# Reading a nanobody interface with EACC1

A glutamine sits in a helix of our target, offering an amide that can both give and accept hydrogen bonds. Around it lie hydrophobic side chains and, nearby, a strand dotted with acidic ones. The target is EACC1, an effector-associated constant component from Amycolatopsis.

Here is the target sequence: MSDSEPTLELRVHRGGNAVLTERLTRELYAELNEFEDVVMRYAPPAPPGENSKSAVADAVTLWAFLSTAATVTGTVLVQAIKTWAEAKRCTVRLTIGDAEIELPQGLDDAQERVIVKLLEERRS

And here is our starting binder, a nanobody: QVQLQESGGGLVQPGGSLRLSCAASGLTDSSYILGWFRQAPGKEREFVAMIRTSSGTTDYADSVKGRFTISRDNGKNTVYLQMDSLKPEDTAVYYCAASRILTDGYYDEEIYGSWGQGTQVTVSS

Modelled complex:
Amino acid sequence: MSDSEPTLELRVHRGGNAVLTERLTRELYAELNEFEDVVMRYAPPAPPGENSKSAVADAVTLWAFLSTAATVTGTVLVQAIKTWAEAKRCTVRLTIGDAEIELPQGLDDAQERVIVKLLEERRS
Amino acid sequence: QVQLQESGGGLVQPGGSLRLSCAASGLTDSSYILGWFRQAPGKEREFVAMIRTSSGTTDYADSVKGRFTISRDNGKNTVYLQMDSLKPEDTAVYYCAASRILTDGYYDEEIYGSWGQGTQVTVSS
Repeated sequence: MSDSEPTLELRVHRGGNAVLTERLTRELYAELNEFEDVVMRYAPPAPPGENSKSAVADAVTLWAFLSTAATVTGTVLVQAIKTWAEAKRCTVRLTIGDAEIELPQGLDDAQERVIVKLLEERRS
Repeated sequence: QVQLQESGGGLVQPGGSLRLSCAASGLTDSSYILGWFRQAPGKEREFVAMIRTSSGTTDYADSVKGRFTISRDNGKNTVYLQMDSLKPEDTAVYYCAASRILTDGYYDEEIYGSWGQGTQVTVSS
């Protein structure tokens, strides 16, 4: 509850279709919330105009919180997101601290291990 | 899988120039940070230079700024490090690295998932 910063942020992108993107976002929320030790939230809306350089701010941002006692590993979580995004033919932009990457396109095993490491380091 | 191969290292006198090449294979159309790091004997590996493939934005360690230039060959996925006004303290093994993680923390070697084997640069009279 006192955790003001999520372990990771997620944003779904499916080119040009706001209704489909919103539906997919709710589906991803539900998918990840099935993990016993993952708490999902919708991020508060960003103020309009404050971050105009990232201009495309229509998509809802999801927040995921992983407890330090969680049995789910960063590897399992990243693979679940990657597999889900492949199945839905969309991309999911992950933000872990100041680091950002889009799944699933172009992600090899070496880079995935780095992402998992960053995620595990952020888990308190 | 991204694979990186450095070449162009060698022995050069102080004040000389050398150009390192890094051949990258397995790059996708995604954005990458491509970087050069170096490790001198008995020292930790340190950041030298980076280039973002999408924007062409570059940055350099303070110790090499104005002397080294990073660039890319758009058609061949090759990254270069032009090293001018070389000094004995530039002696090191130079490594090429690649990351798909977009971050301002590109100085941190831990964000790079792919590395080359390194090429030796020796600056000595």

Every structure and outcome you will see is a computed prediction, untested by experiment. We number residues sequentially along each chain, without an antibody numbering scheme. Each mutant carries a swap in the binder and is compared with the baseline, the best design up to that point.

At the start, the binder's CDR3 loop runs along the target's strand and reaches that glutamine, Gln111.

## 1. Asp104Gly

With Asp104Gly in place, the target is predicted to be engaged less well than by the baseline. This CDR3 position only grazes the target's Asp98, before and after, and the binder's Arg100 even gains a contact with the target's Gly106. The contacts don't explain the loss; perhaps glycine loosens the loop.

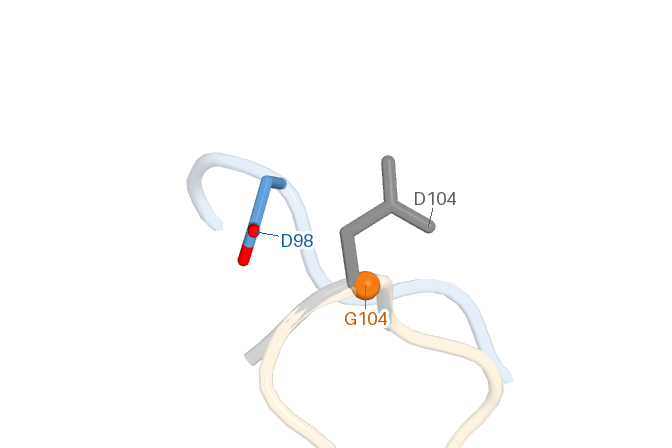
Asp104Gly beside the target's Asp98, with the old side chain gray, the new one orange and target residues blue. In every panel, a dashed line is a polar contact in that particular model; the description keeps to bonds found in a majority of the models.

## 2. Ser99Val

In the Ser99Val mutant, predicted recognition of the target is far poorer than in the baseline. The serine, in CDR3, hydrogen-bonds to the target's Gln111. With valine, no reliable bound arrangement emerges. Valine is branched and has no hydroxyl, so either bulk or lost polarity could be responsible.

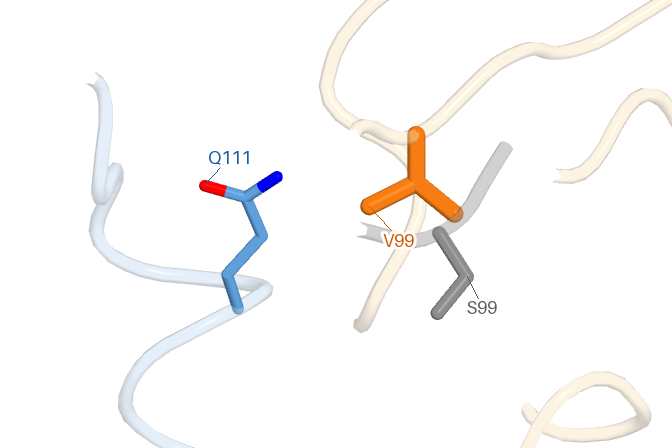
Ser99Val and the target's Gln111.

## 3. Thr103Ile

Under Thr103Ile, the computed affinity falls steeply. This CDR3 threonine hydrogen-bonds to the target's Asp98 and rests against its Ala99, while the mutant cannot be placed on the target with confidence. Isoleucine keeps the branched shape but is larger and nonpolar, which suggests that the hydroxyl matters beside this acidic loop.

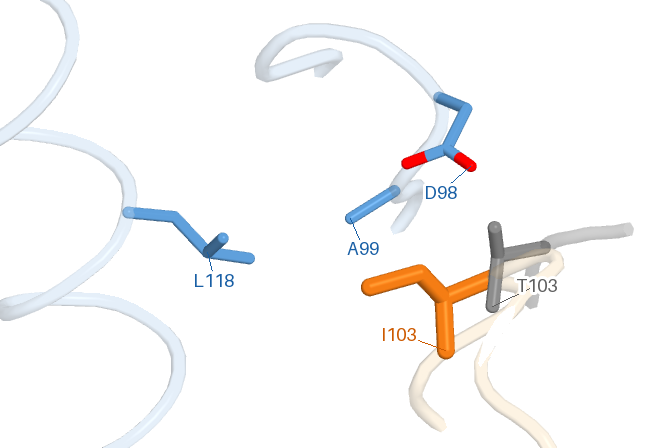
Thr103Ile with the target's Asp98, Ala99 and Leu118.

## 4. Arg100Gly

With Arg100Gly, the modelled association seems to improve. The CDR3 arginine looks busy: it lies against the target's Ile101 and Gln111 and hydrogen-bonds to the backbone of its Glu102 and Gln105. Glycine keeps only a main-chain hydrogen bond to Gln111.

But look at CDR1. The binder's Thr28 now touches the target's Gln105 and bonds to its backbone, and the binder's Ser30 bonds to the target's Glu102. The arginine may have occupied room that another loop uses better. This mutant becomes the baseline.

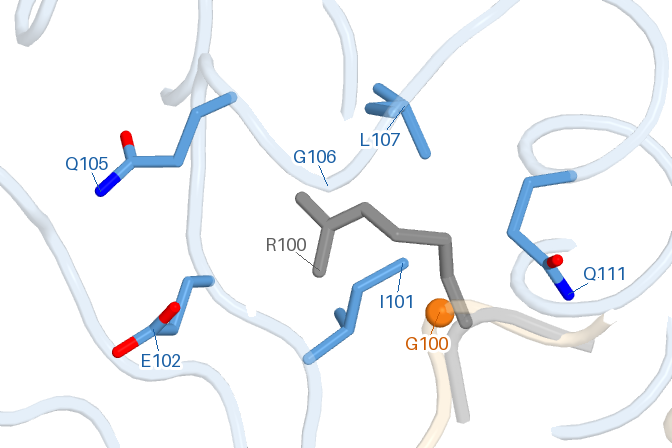
Arg100Gly amid the target's Ile101, Glu102, Gln105 and Gln111.

## 5. Thr103Ile

With Thr103Ile in place, now alongside Gly100, predicted engagement is far worse than for the baseline. Here we can see the isoleucine lying against the target's Asp98 and Ala99, without threonine's hydrogen bond to Asp98. The binder's Val2 also loses its backbone bond to the target's Asp108. Nonpolar contact appears to be a poor substitute for the hydroxyl.

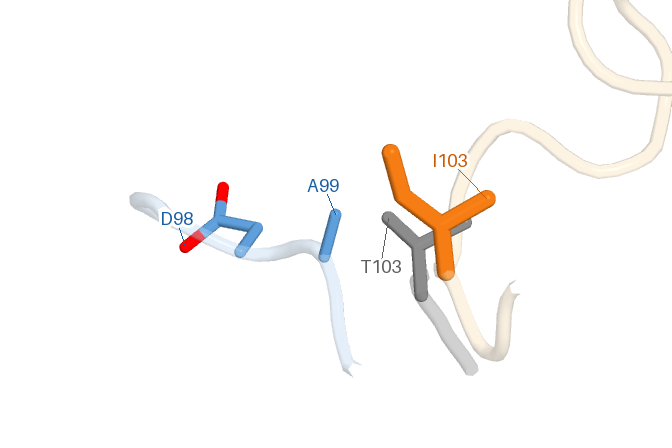
Thr103Ile next to the target's Asp98 and Ala99.

## 6. Ile101Leu

In the Ile101Leu mutant, recognition is predicted to be poorer than in the baseline. The binder's isoleucine, in CDR3, nestles among the target's Ala99, Gln111, Val114 and Ile115. Leucine trades the Gln111 contact for one with the target's own Ile101, and the binder's Thr103 loses its bond to the target's Asp98. These side chains are isomers, so the position of the branch probably affects how the loop seats.

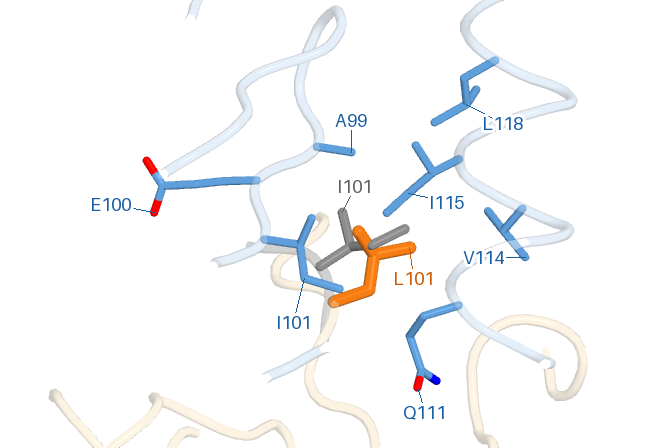
Ile101Leu among the target's Ala99, Ile101, Gln111, Val114 and Ile115.

## 7. Leu102Pro

Under Leu102Pro, the expected affinity drops sharply. This CDR3 leucine forms a backbone-to-backbone hydrogen bond with the target's Glu100, as neighboring strands do. The mutant yields no dependable complex. Proline has no amide hydrogen and restricts the main chain, so it likely disrupts this pairing.

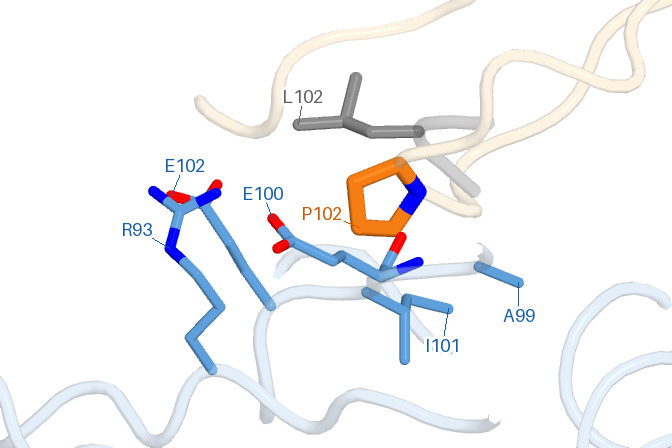
Leu102Pro laid onto the earlier design's pose, near the target's Arg93, Glu100 and Glu102.

## 8. Ser114His

With Ser114His, the predicted association seems to hold. At the end of CDR3, serine only brushes the target's Asp108 and Ala110, whereas histidine hydrogen-bonds to Asp108. The binder's Asp104 gains a backbone bond to the target's Asp98, though their negative charges now sit close.

Meanwhile, the binder's Gln1 and Val2 lose their contacts with the target's Asp108, and its Ile111 loses a backbone bond to the target's Gln111. Gains and losses apparently cancel, and we keep serine.

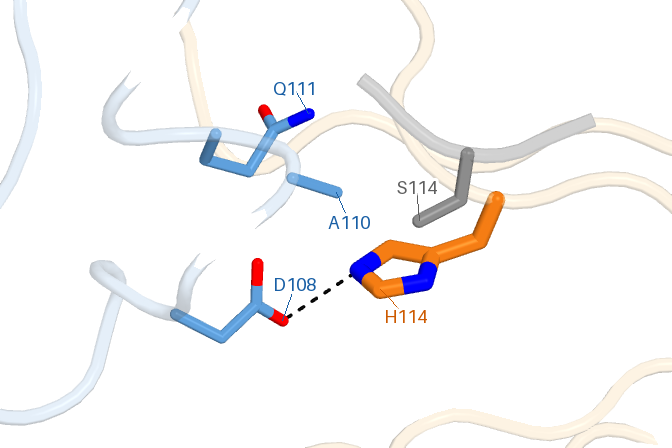
Ser114His with the target's Asp108, Ala110 and Gln111.

## 9. Leu102Thr

With Leu102Thr in place, the target is predicted to be engaged better than by the baseline. The backbone bond to the target's Glu100 remains and nothing new appears, so the contacts offer no explanation. Threonine favors extended backbones and may steady the pairing that proline would disrupt. We carry it forward along with Gly100.

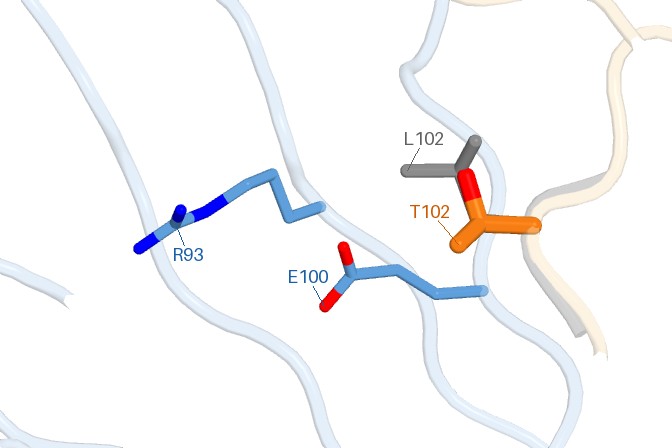
Leu102Thr near the target's Arg93 and Glu100.

## 10. Ser99Ala

In the Ser99Ala mutant, computed recognition is far poorer than in the baseline. Alanine gives up the hydrogen bond to the target's Gln111 and scarcely reaches it. The binder's Thr103 gains contact with the target's Ala99, but in CDR1, Thr28 and Ser30 lose their packing against the target's Gln105, and Ser30 its bond to the target's Glu102.

Alanine is smaller than serine, so bulk cannot be the whole story at this position. The missing hydroxyl is the likelier common thread with valine.

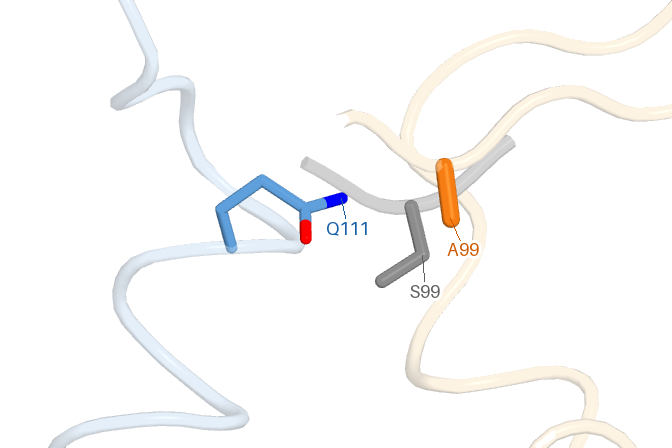
Ser99Ala and the target's Gln111.

## 11. Ser30Thr

Under Ser30Thr, the predicted affinity stays about where it is. Both side chains at this CDR1 position hydrogen-bond to the target's Glu102 and touch its Gln105, and threonine also reaches the target's Gly106. Keeping the hydroxyl seems to be enough, with the added methyl bringing no clear benefit. Serine stays.

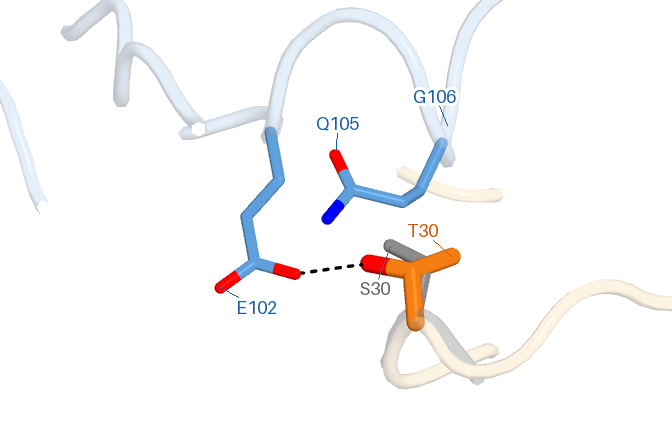
Ser30Thr with the target's Glu102, Gln105 and Gly106.

## 12. Glu110Gln

With Glu110Gln, the modelled association appears to hold steady. The CDR3 glutamate forms a salt bridge with the target's Lys117, while neutral glutamine makes only glancing contact with that lysine and the target's Val114. The bridge apparently contributes little, as is common for charge pairs that compete with water. The baseline keeps its glutamate.

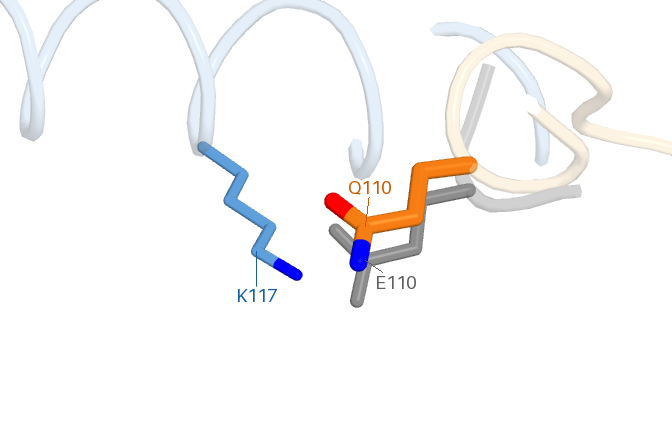
Glu110Gln beside the target's Lys117.

## 13. Ser31Arg

With Ser31Arg in place, predicted engagement is better than for the baseline. Serine, in CDR1, hardly reaches the target's Glu102. Arginine lies against it, adds a backbone hydrogen bond, and forms salt bridges with both Glu102 and Glu100 on the target's strand. It also comes close to the target's Arg93, but attraction to the glutamates seems to outweigh that repulsion. Arg31 joins the baseline.

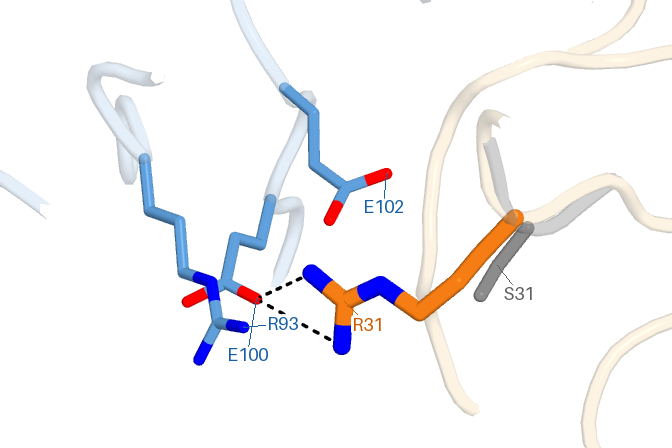
Ser31Arg with the target's Arg93, Glu100 and Glu102.

## 14. Gly105Arg

In the Gly105Arg mutant, predicted recognition is improved over the baseline. Glycine, in CDR3, makes little contact with the target's Asp98; arginine rests against it and forms a salt bridge. The binder's Thr103 switches its hydrogen bond to the backbone of that aspartate, and the binder's Ile101 loses touch with the target's Val114. The new charge pair plausibly more than pays for this, and we carry Arg105 forward.

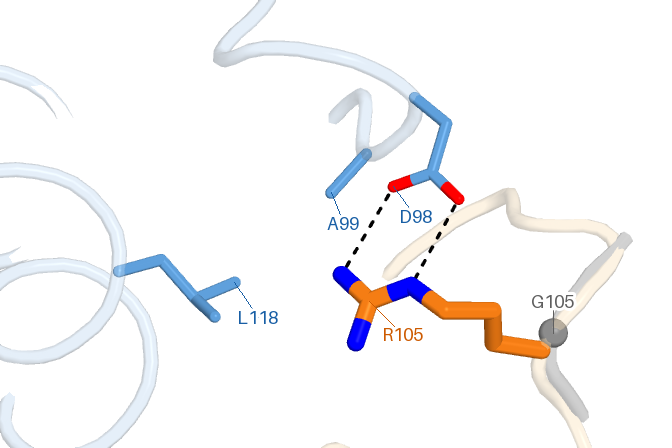
Gly105Arg with the target's Asp98, Ala99 and Leu118.

## 15. Ser30Asn

Under Ser30Asn, the computed affinity moves downward. Asparagine touches the target's Gln105 and Gly106 but lacks serine's hydrogen bond to its Glu102. The binder's Thr28 also loses its packing on the target's Gln105, and the binder's Arg31 and Gly113 lose backbone bonds to the target's Glu102 and Gln111, respectively. Since threonine is tolerated, this spot seems to suit a short hydroxyl side chain better than an amide.

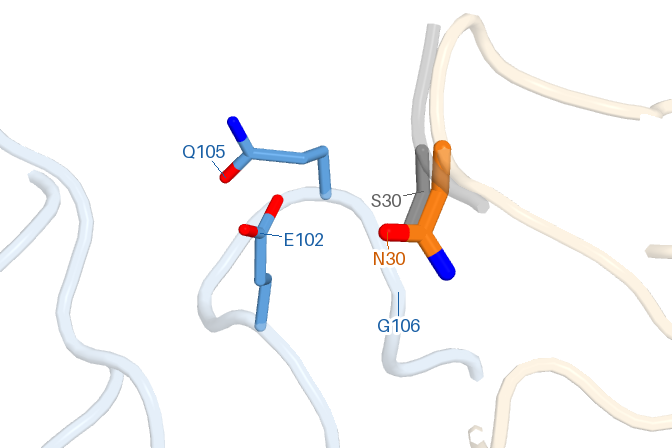
Ser30Asn with the target's Glu102, Gln105 and Gly106.

## 16. Ser99Tyr

With Ser99Tyr, the modelled association seems to deteriorate severely. Serine now only skims the target's Gln111, yet with tyrosine there is no trustworthy placement of the binder. Tyrosine carries its hydroxyl at the far end of a large ring. Taken with valine and alanine, this suggests a need for a hydroxyl close to the backbone, perhaps partly to shape the loop itself.

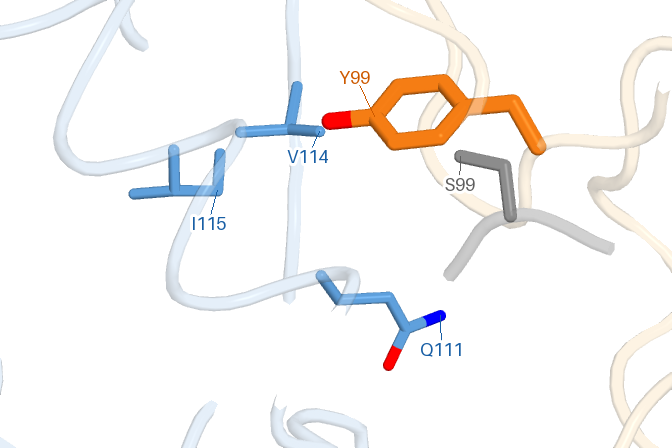
Ser99Tyr near the target's Gln111, Val114 and Ile115.

## 17. Arg105Pro

With Arg105Pro in place, the target is predicted to be engaged far less well than by the baseline. Arginine supplies packing and a salt bridge at the target's Asp98, while the proline mutant settles into no convincing complex. Glycine also lacks the charge and still gives a bound model, so proline's rigid backbone is probably part of the problem.

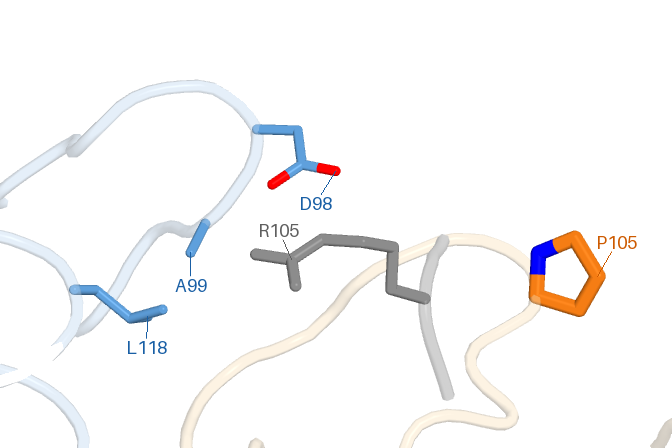
Arg105Pro laid onto the earlier design's pose, near the target's Asp98, Ala99 and Leu118.

## What the predictions favor

The best design carries Ser31Arg + Arg100Gly + Leu102Thr + Gly105Arg. It is predicted to bind far better than the starting nanobody, with a confidently modelled interface.

Here is its sequence: QVQLQESGGGLVQPGGSLRLSCAASGLTDSRYILGWFRQAPGKEREFVAMIRTSSGTTDYADSVKGRFTISRDNGKNTVYLQMDSLKPEDTAVYYCAASGITTDRYYDEEIYGSWGQGTQVTVSS

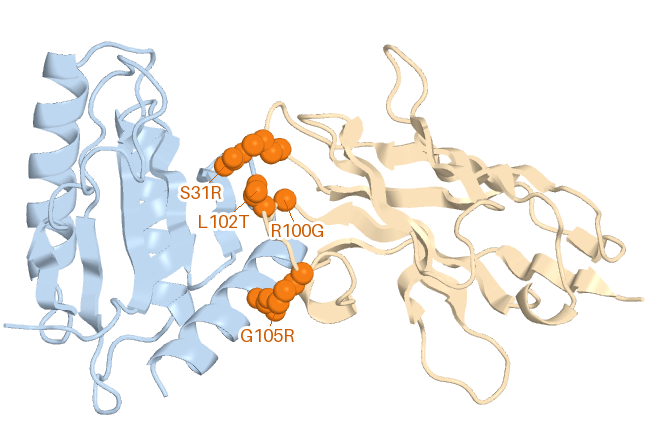
The whole final complex, with the target pale blue, the binder pale orange and side chains that differ from the start as orange spheres.

So what does this target want? At the center, the predictions favor a precisely shaped CDR3. That means serine at binder position 99 and glycine at 100, whose backbone bonds to the target's Gln111 and which seems to leave room for CDR1. Position 101 prefers isoleucine, against the target's Ala99, Gln111 and Ile115. Threonine suits both 102, paired with the backbone of the target's Glu100, and 103, bonded to its Asp98.

Around that center, they favor positive charge facing the target's acids: arginine at binder position 31 for Glu100 and Glu102, and at 105 for Asp98. A short hydroxyl side chain at binder position 30 also serves the target's Glu102. Binder positions 110 and 114 look more forgiving.

They disfavor proline at binder positions 102 and 105, glycine at 104, leucine at 101 and asparagine at 30. Avoid, too, a long arginine at 100, however many contacts it appears to make, and the loss of the small hydroxyl side chains at 99 and 103.